# Reading a Phosphatase Interface Through Its Mutants

The target is a phosphotyrosine protein phosphatase I domain-containing protein from Candidatus Helarchaeota archaeon.

Target sequence: MDDLLIQLREKDEIIVLFLCAGNIVRSPMAEMLLELELEKKHGQTRIKAKSGATTFFNDVIMNITKDLLIQEGVPPERLFKFYPRNVKKYPDLLEEADLIIGMEGTHIRLIPKRYRSKAFILSELATGKKQNIPDPWGDSLLVYKETLEIIKDYIKQLIEKFEEWGLVP

Starting binder, the first baseline: QSLAQRMKNLREKFIQELLDKLDDDDDDGFSEEKLERQQEKFFEKNGMSEEEKKIFKTGRLKNYPQ

Folding the sequences together gives this model.
């Protein structure tokens, strides 16, 4: 961790890659909320968010995900440009990332072992405590809203960690 | 069991099968082609309809609020 933080502090740009199984709900939420909350708190930063899928080859982000993120204040043009990317199809996502963040432990287990030194679970980075963020896919609107709030709270705490680590402003 | 719940269960089952294979195969390559083959075998094994395969592949499942 300390060696990674030393490297990150020296970079002109830090790429944070969020992973979930499908890249249509949880990891797009994390990506867009990190960009939104960083912009609100710090303006332009050297941290750039991306997201990807470990498992499924989905073709479009879910409309419910887009609608909820627009309601949070994410500019619609960011969502209209977004498309899901499976990291087996787009392996450069893993290679180019400076920090990889899964929603649960399975997302880290499903990528090559060589990336695990830069790969962490969102809840652990944000709070020091491991808690999986369950996949709301196939569930009610309420479950999607609950998932969004959980991710938003973790993202706000992650930004506090980035401040403590000297990565922002 | 609703279509939504069945598809959620199938996608979760697929993830668990991938995880189980990782424990047995330390040297497997990270490959789009391998994952696609595993997916096709999963479809045959579970007798999935064309509608189910489409939902599984695209992630397009309509949820109705309760």
């Amino acid at each position: 961790m300390d060696d990674l933080l030393i490297q990150l502090r020296e970079k002109d740009e830090i790429i944070v890659l969020f992973l979930c199984a499908g890249n249509i709900v949880r990891s797009p939420m994390a990506e867009m909320l990190l960009e939104l909350e960083l912009e609100k708190k710090h303006g332009q930063t050297r941290i750039k968010a991306k997201s990807g899928a470990t498992t499924f080859f989905n073709d479009v982000i879910m409309n419910i995900t887009k609608d909820l993120l627009i309601q949070e204040g994410v500019p619609p043009e960011r969502l209209f440009k977004f498309y899901p990317r499976n990291v087996k199809k787009y392996p450069d996502l893993l290679e180019e990332a400076d920090l990889i963040i899964g929603m649960e432990g399975t997302h880290i287990r499903l990528i090559p072992k060589r990336y695990r030194s830069k790969a962490f679970i969102l809840s652990e980075l944000a709070t020091g405590k491991k808690q999986n963020i369950p996949d709301p896919w196939g569930d009610s609107l309420l479950v999607y809203k609950e998932t969004l709030e959980i991710i938003k709270d973790y993202i706000k705490q992650l930004i506090e960690k980035f401040e403590e680590w000297g990565l922002v402003p | 069991q609703s279509l939504a719940q069945r598809m959620k269960n199938l996608r979760e089952k697929f993830i668990q099968e991938l995880l189980d294979k990782l424990d047995d195969d330390d040297d497997d390559g990270f490959s789009e082609e391998k994952l696609e083959r595993q997916q096709e075998k999963f479809f045959e094994k579970n007798g999935m309809s064309e509608e189910e395969k489409k939902i599984f592949k695209t992630g397009r499942l309509k949820n109705y609020p309760q």

Structures and binding outcomes alike are computed here, not measured, and experiments could disagree with them.

## Helix 1 and the turn at G59

The first mutant carries two substitutions in the binder, F14M and G59H. F14 sits on helix 1, its ring against T55 and F56 of the target. G59 lies in the loop after helix 3, where its backbone hydrogen-bonds to target N58 and W137.

Effect on affinity, F14M with G59H: none expected, so the baseline stays as it is. M14 still rests against target F56 but leaves T55. H59 keeps a backbone hydrogen bond to W137, adds a side-chain hydrogen bond to N58, and lies against I24, F56, N58 and W137. Both new residues hold much of the old contact surface, which probably explains the even result.

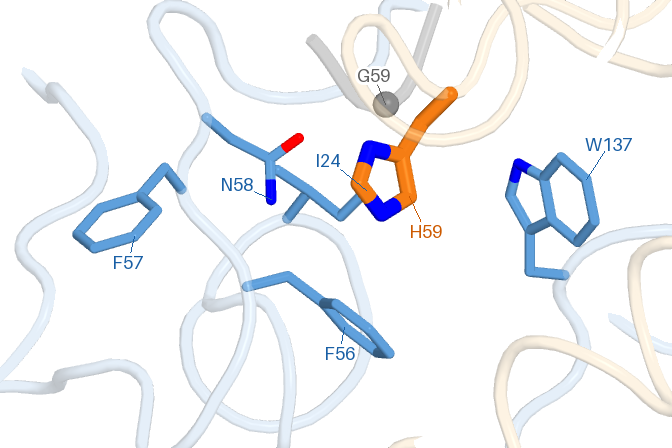
G59H in close-up, with the old side chain in gray, the new one in orange, and target residues I24, F56, F57, N58 and W137 in blue. Only one of the repeated predictions is pictured each time, with dashes for its possible hydrogen bonds; only those that persist from model to model count as bonds in the text.

The next mutant combines K8Y and F14S, both on helix 1. In the baseline, K8 forms a salt bridge with target D139, hydrogen-bonds to the backbone of D135 and W137, and lies along W137. F14 has the contacts already described.

The K8Y/F14S variant binds the target worse, probably, and is not carried forward. Y8 touches D135 and W137 but has no charge to offer D139. S14 makes no lasting contact with the target. The likely cost is a lost ion pair together with lost hydrophobic surface, though the pair of edits cannot say which matters more.

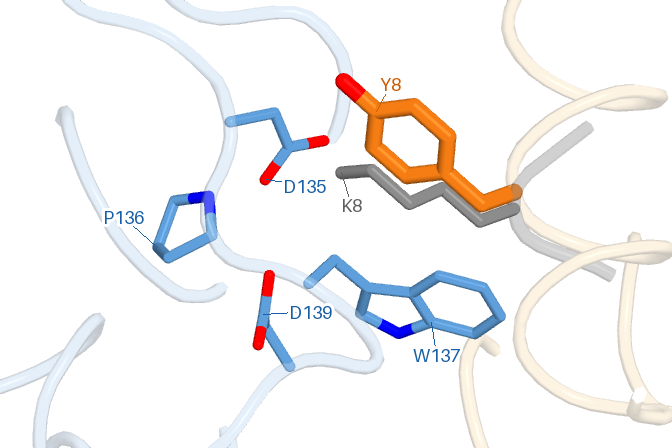
K8Y in close-up, with target residues D135, P136, W137 and D139.

In another mutant, R11E falls on helix 1 and F56Q on helix 3. R11 lies against target F56 and W137 and hydrogen-bonds to N58. The binder's own F56 meets the target's F56, one aromatic ring against another.

Under R11E and F56Q, binding to the target is predicted to be far worse, and the baseline stands. E11 still reaches target F56, but its negative charge now lies near that of D135. Q56 has no lasting contact, and G59 loses both of its backbone hydrogen bonds. Charge repulsion and the loss of an aromatic contact are both plausible causes, and they cannot be separated here.

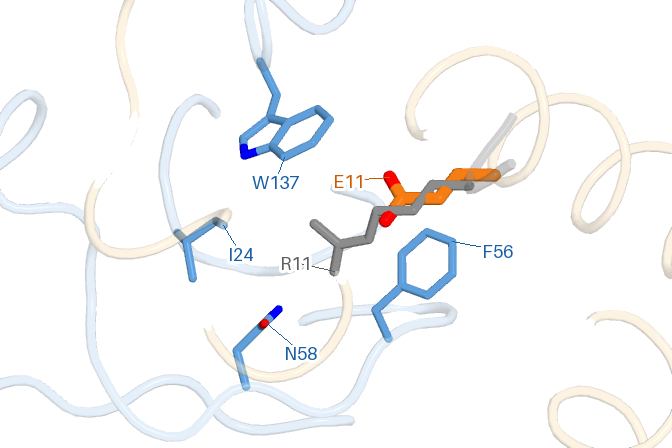
R11E in close-up, with target residues I24, F56, N58 and W137.

## The surface around W137

Two residues that flank target W137 change together in the next mutant: I55E on helix 3 and L61F in the loop that follows. In the baseline, both I55 and L61 rest their hydrophobic side chains against that tryptophan.

Entry for the I55E/L61F variant of this binder. Predicted verdict: impaired binder. The baseline is kept. F61 still covers W137, while E55 only grazes it. The backbone hydrogen bond from G59 to W137 also disappears, as does the one from K8 to the W137 backbone. A charged side chain in place of a greasy one is a poor match for tryptophan, so I55E is the likelier source of the loss, but F61 is not cleared by this result.

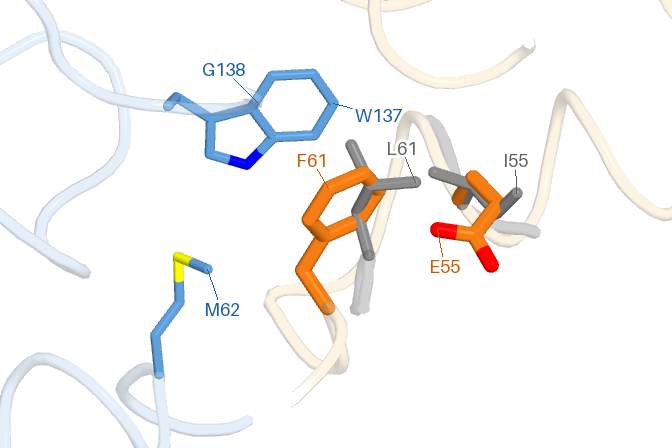
I55E and L61F in close-up, with target residues M62, W137 and G138.

K8W and R11F then replace two positive residues on helix 1 with aromatic ones. K8 brings its salt bridge to D139 and its hydrogen bonds to the backbone of D135 and W137; R11 brings its hydrogen bond to N58 and its contact with F56 and W137.

Effect on affinity, K8W with R11F: detrimental, according to the prediction, and the baseline does not change. W8 keeps to W137, and F11 still lies against F56 and W137. What goes missing is polar: the salt bridge and the hydrogen bonds. Aromatic surface alone probably does not make up for them.

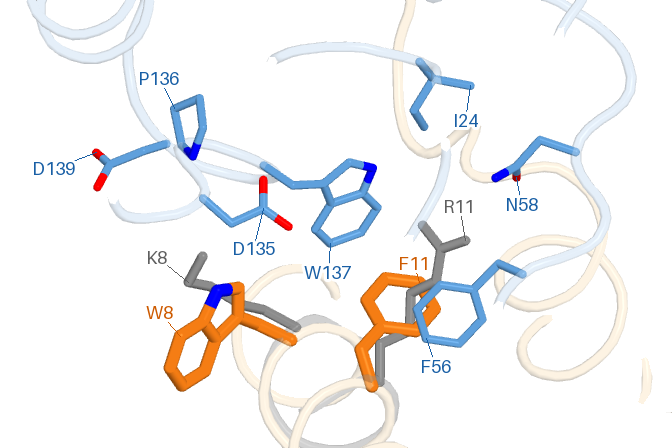
K8W and R11F in close-up, with target residues I24, F56, N58, D135, P136, W137 and D139.

## The C-terminal tail and the acidic loop

The next mutant holds K34Q, on helix 2, and K62D, in the C-terminal tail. Neither lysine has a lasting contact with the target in the baseline.

The K34Q/K62D variant binds the target better, probably, and becomes the new baseline. Q34 remains without a target contact. D62 lies against target N63 and hydrogen-bonds to both its side chain and its backbone. Elsewhere, the backbone of D27 gains a hydrogen bond with the backbone of target K113, while F30 and L35 give up some contacts. The new polar contacts at D62 are the most visible reason for the gain, although no variant tests K62D alone.

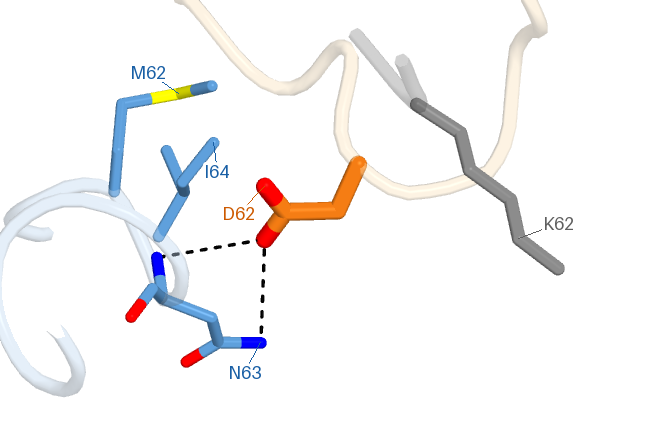
K62D in close-up, with target residues M62, N63 and I64.

D26S and D27G come next, in the acidic loop between helices 1 and 2. D26 only brushes target K113. D27 contacts the same lysine through a hydrogen bond between the two backbones.

Under D26S and D27G, binding to the target is predicted to be unaffected, and the baseline is retained. S26 has no lasting contact, but G27 keeps the backbone hydrogen bond. Since that bond does not use the side chain of residue 27, its survival fits the even outcome.

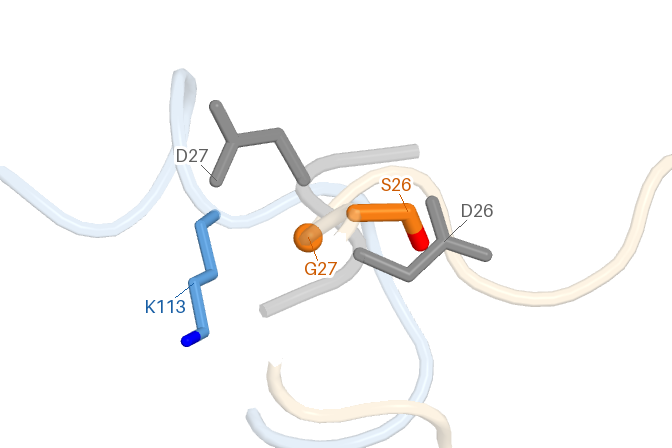
D26S and D27G in close-up, with target residue K113.

The following mutant joins M7S on helix 1 to S31E in the loop just before helix 2. M7 lies against W137 of the target, and S31 has slight contact with K88.

Entry for the M7S/S31E variant of this binder. Predicted verdict: impaired binder. The baseline remains. S7 still touches W137, and E31 has no more than a glancing contact with K88. Serine is smaller and more polar than methionine, so it probably covers the tryptophan less well. The contacts point to position 7, without proving it.

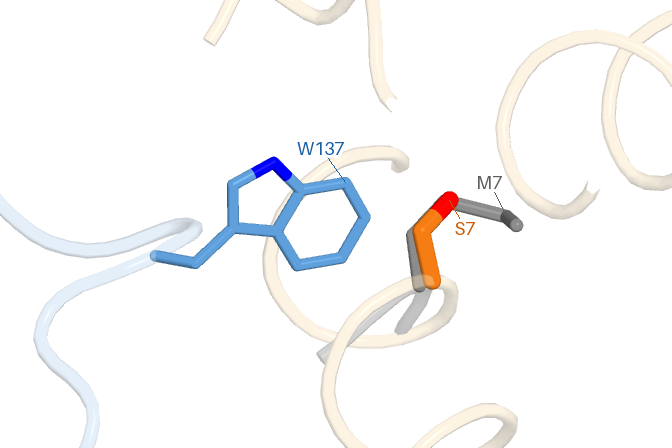
M7S in close-up, with target residue W137.

R11Y returns to helix 1, paired with D24E in the acidic loop. R11 holds N58 by a hydrogen bond and lies against F56 and W137. D24 makes a hydrogen bond from its backbone to target K113.

Effect on affinity, R11Y with D24E: detrimental, by prediction, so neither substitution is carried forward. Y11 keeps the two aromatic neighbors but not the hydrogen bond to N58. E24 loses its link to K113, and D62 lets go of N63 altogether. The lost polar contacts are a reasonable explanation, but they are spread over several places, so the decline cannot be pinned on one residue.

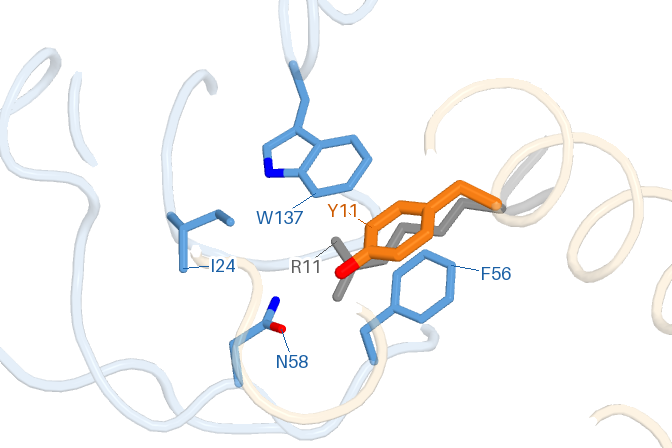
R11Y in close-up, with target residues I24, F56, N58 and W137.

The next mutant has D28S in the acidic loop and L61I in the loop after helix 3. D28 forms a salt bridge with target R114, and L61 rests on W137.

The D28S/L61I variant binds the target about equally, probably, and the baseline is unchanged. I61 stays against W137. S28 gives up the salt bridge for faint contact with I111, P112 and K113, while the backbones of G29 and F30 gain hydrogen bonds to K88. Isoleucine resembles leucine in size and greasiness, which fits its acceptance, and the new loop contacts may offset the missing ion pair.

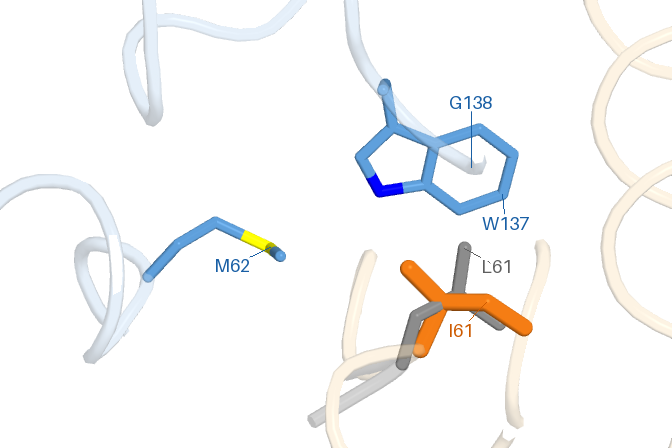
L61I in close-up, with target residues M62, W137 and G138.

## Helix 1 facing the loop after helix 3

K8V and G59Y change one residue on each of these two elements. K8 pairs with D139 and hydrogen-bonds to the backbone of D135 and W137. G59 supplies backbone hydrogen bonds to N58 and W137.

Under K8V and G59Y, binding to the target is predicted to be far worse, and the baseline is kept. V8 touches only W137. Y59 lies against I24, F56, N58 and W137, yet both backbone hydrogen bonds are gone, and nearby R60 loses its salt bridge with target D59. The likely reason is that added surface does not repay so many lost polar contacts. How the damage divides between the two substitutions remains open.

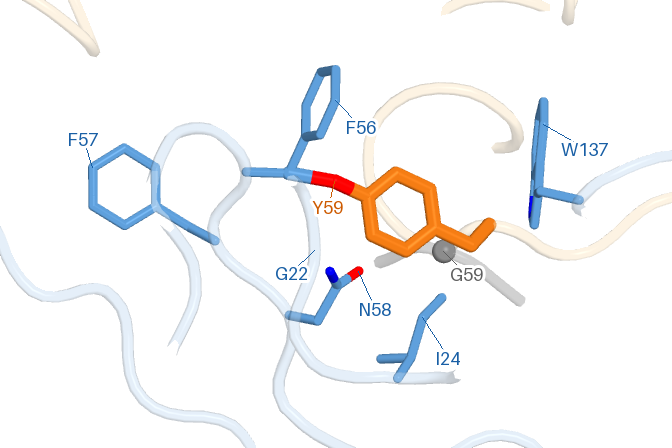
G59Y in close-up, with target residues G22, I24, F56, F57, N58 and W137.

F14S reappears on helix 1, now with L61T in the loop after helix 3. F14 covers target T55 and F56; L61 covers W137.

Entry for the F14S/L61T variant of this binder. Predicted verdict: impaired binder. The baseline stays in place. S14 merely skims F56, and T61 has no lasting contact. R11 exchanges its hydrogen bond to N58 for a salt bridge with D135, which does not rescue the predicted affinity. Two hydrophobic contacts shrink at once, and that is probably the main cost.

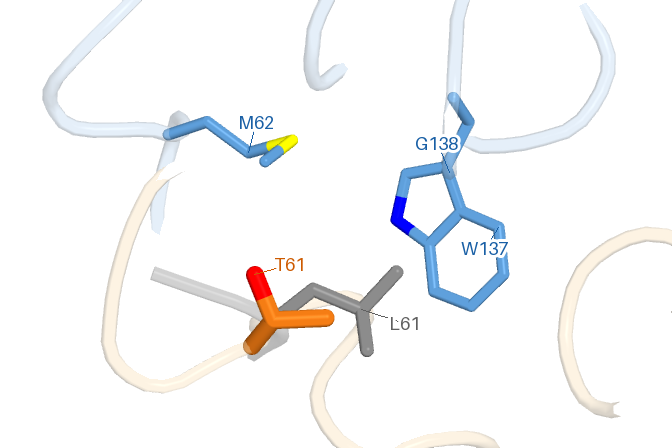
L61T in close-up, with target residues M62, W137 and G138.

L19S, near the end of helix 1, is combined with D28S in the acidic loop. L19 lies across T106, R109 and L110 of the target, and D28 forms its salt bridge with R114.

Effect on affinity, L19S with D28S: none expected. The baseline carries on unaltered. S19 hydrogen-bonds to R109 through both its side chain and its backbone. S28 has only faint contact, but I15 now reaches T106 and F30 reaches L110. New polar contacts at R109 may balance the loss of leucine's hydrophobic surface, which would make this edge more forgiving than the center around W137.

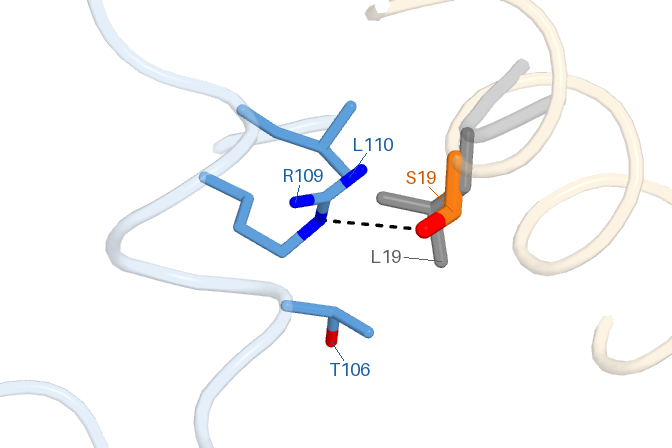
L19S in close-up, with target residues T106, R109 and L110.

A4G, near the start of helix 1, accompanies D26E in the acidic loop. A4 sits against G138 of the target, and D26 only brushes K113.

The A4G/D26E variant binds the target about equally, probably, so the baseline is not replaced. G4 retains a trace of contact with G138, and E26 has none that lasts. K8 and D62 each lose a hydrogen bond as well. Both original side chains had small roles, which is consistent with the small effect.

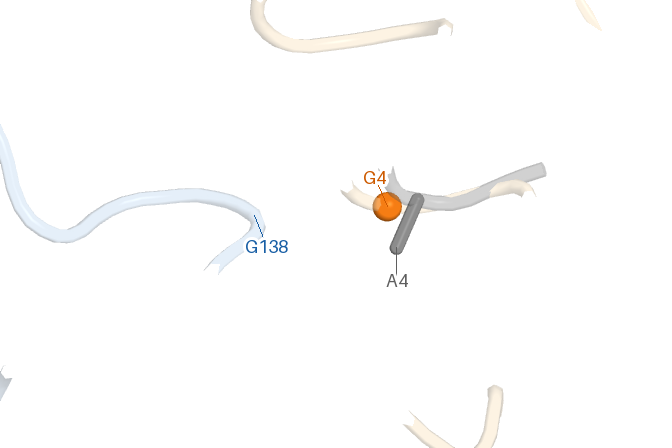
A4G in close-up, with target residue G138.

## The end of the tail

The next mutant joins E36K on helix 2 to P65I, next to the last residue of the binder. E36 lies against F57 of the target, while P65 has no lasting contact.

Under E36K and P65I, binding to the target is predicted to be better, and this mutant becomes the baseline. K36 stays against F57. I65 settles among I64, G138, D139, S140, L141 and Y144. D62 also gains a hydrogen bond to the backbone of I64, though it loses the one to the N63 side chain. The new hydrophobic contact at residue 65 is the likely source of the gain; E36K cannot be ruled out as a contributor.

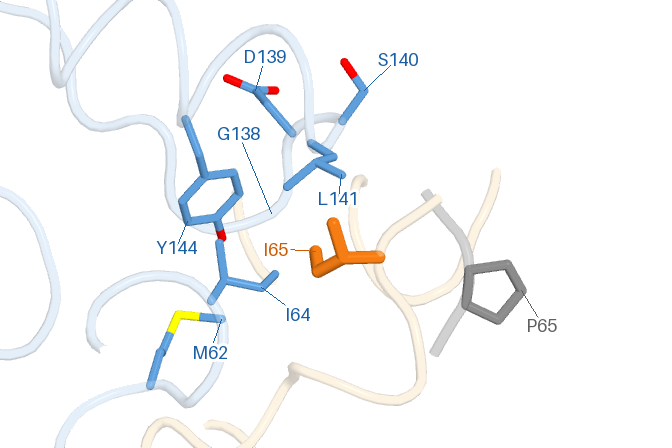
P65I in close-up, with target residues M62, I64, G138, D139, S140, L141 and Y144.

K57R on helix 3 and L61E in the following loop form another pair. K57 has slight contact with F57 and N58 of the target, and L61 rests on W137.

Entry for the K57R/L61E variant of this binder. Predicted verdict: badly impaired binder. The baseline is untouched. R57 still grazes N58, but E61 has no lasting contact. R11 loses its hydrogen bond to N58, and T58 loses its contacts with D59. A negative charge is ill suited to the hydrophobic face of W137, so L61E is the probable main cause.

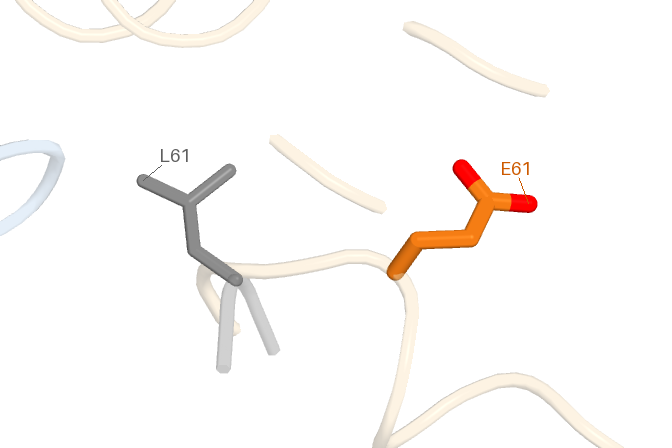
L61E, with the old binder laid onto the new pose; no target residue is close enough to be drawn.

L61I is seen again, this time alongside D27Y in the acidic loop. L61 covers W137, and D27 joins its backbone to that of K113 by a hydrogen bond.

Effect on affinity, D27Y with L61I: none expected, and the baseline persists. I61 touches both M62 and W137. Y27 has no lasting contact, but D28 shifts its attachments from R114 to P112 and K113, including a hydrogen bond to the K113 backbone. The loop seems to exchange one set of contacts for another, while isoleucine keeps the hydrophobic cover over W137.

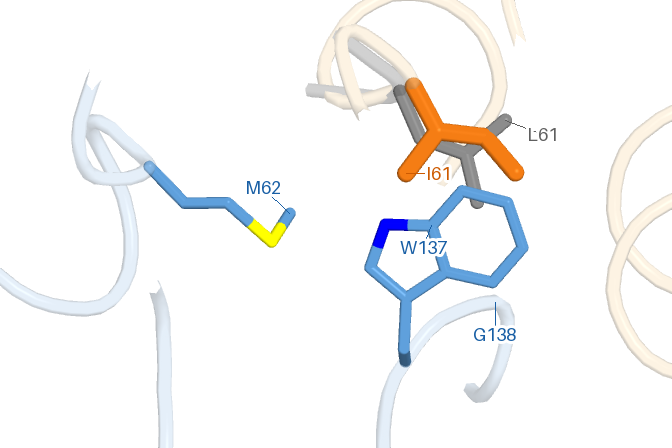
L61I in close-up beside D27Y, with target residues M62, W137 and G138.

## The loop before helix 2 and the tail's last contacts

F30L and S31T are neighbors in the loop leading into helix 2. In the baseline, each original residue has only light contact with target K88.

The F30L/S31T variant binds the target about equally, probably, and is not carried forward. L30 and T31 keep the same light contact. With so little interface at stake before or after, a level result is unsurprising.

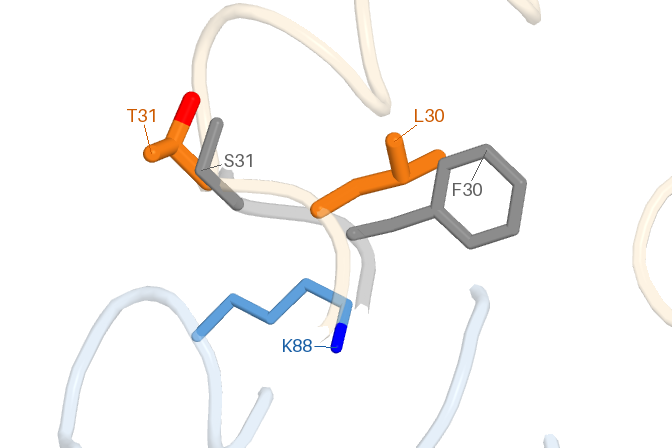
F30L and S31T in close-up, with target residue K88.

D27E in the acidic loop is paired with I65L in the tail. D27 holds K113 through its backbone, and I65 lies among I64, G138, D139, S140, L141 and Y144.

Under D27E and I65L, binding to the target is predicted to be unaffected, and the baseline stands. E27 keeps the backbone hydrogen bond and adds side-chain contact with K113. L65 remains against G138, L141 and Y144 but leaves the other three. Leucine is as hydrophobic as isoleucine, which probably lets it serve nearly as well.

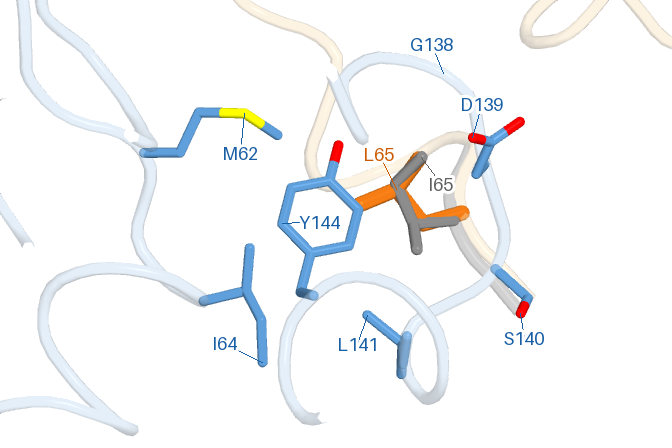
I65L in close-up, with target residues M62, I64, G138, D139, S140, L141 and Y144.

## The complete interface

The overall best design carries K34Q, K62D, E36K and P65I, and is predicted to bind better than the starting binder.

Final binder sequence: QSLAQRMKNLREKFIQELLDKLDDDDDDGFSEEQLKRQQEKFFEKNGMSEEEKKIFKTGRLDNYIQ

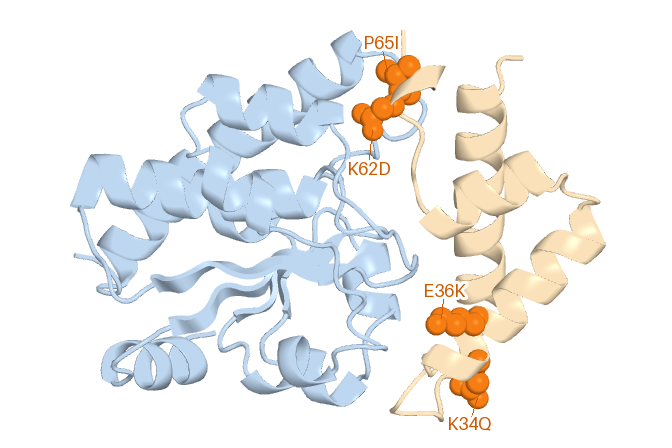
The whole final complex, with the target in pale blue, the binder in pale orange, and the side chains that differ from the start as orange spheres.

## What this target wants from a binder

The predictions favor a hydrophobic center around target W137 and F56, framed by specific polar contacts. M7, I55 and L61 of the binder cover the tryptophan. At position 61, isoleucine is tolerated in two different mutants, whereas threonine and glutamate appear in weaker predicted binders. Phenylalanine is unresolved, because it was seen only with I55E. Position 14 favors a sizeable hydrophobic residue: methionine passes, but serine accompanies a predicted loss both times. The binder's own F56 probably belongs to this center too, though F56Q was seen only beside R11E.

Around that center, the predictions favor lysine at position 8, where it can pair with D139, and arginine at position 11, where it can reach N58 and still lie against the aromatic residues. Every replacement seen at either position comes with weaker predicted binding, always in company with another substitution. G59 is valuable for its backbone hydrogen bonds; histidine is tolerated there, while tyrosine appears in a much weaker predicted binder.

The tail offers room for gains. Aspartate at position 62 can hydrogen-bond around target N63 and I64, and isoleucine or leucine at position 65 can fill the neighborhood of G138, L141 and Y144. Both gains arrived with a second substitution, so their exact shares are uncertain.

The edges are more permissive. Changes at positions 4, 19, 26, 27, 28, 30 and 31 can leave predicted affinity level, particularly where backbone contacts persist or new ones form, although S31E occurs in a weaker predicted binder beside M7S. D24 deserves more caution, since its one replacement came with a predicted loss that R11Y may equally explain.

The main things to avoid are acidic side chains against W137 or near D135, small polar residues in the hydrophobic center, and aromatic replacements that cover surface at the expense of K8's and R11's polar contacts. Acidity itself is not the problem: D62 shows that a negative residue can suit this target when it has hydrogen-bonding partners.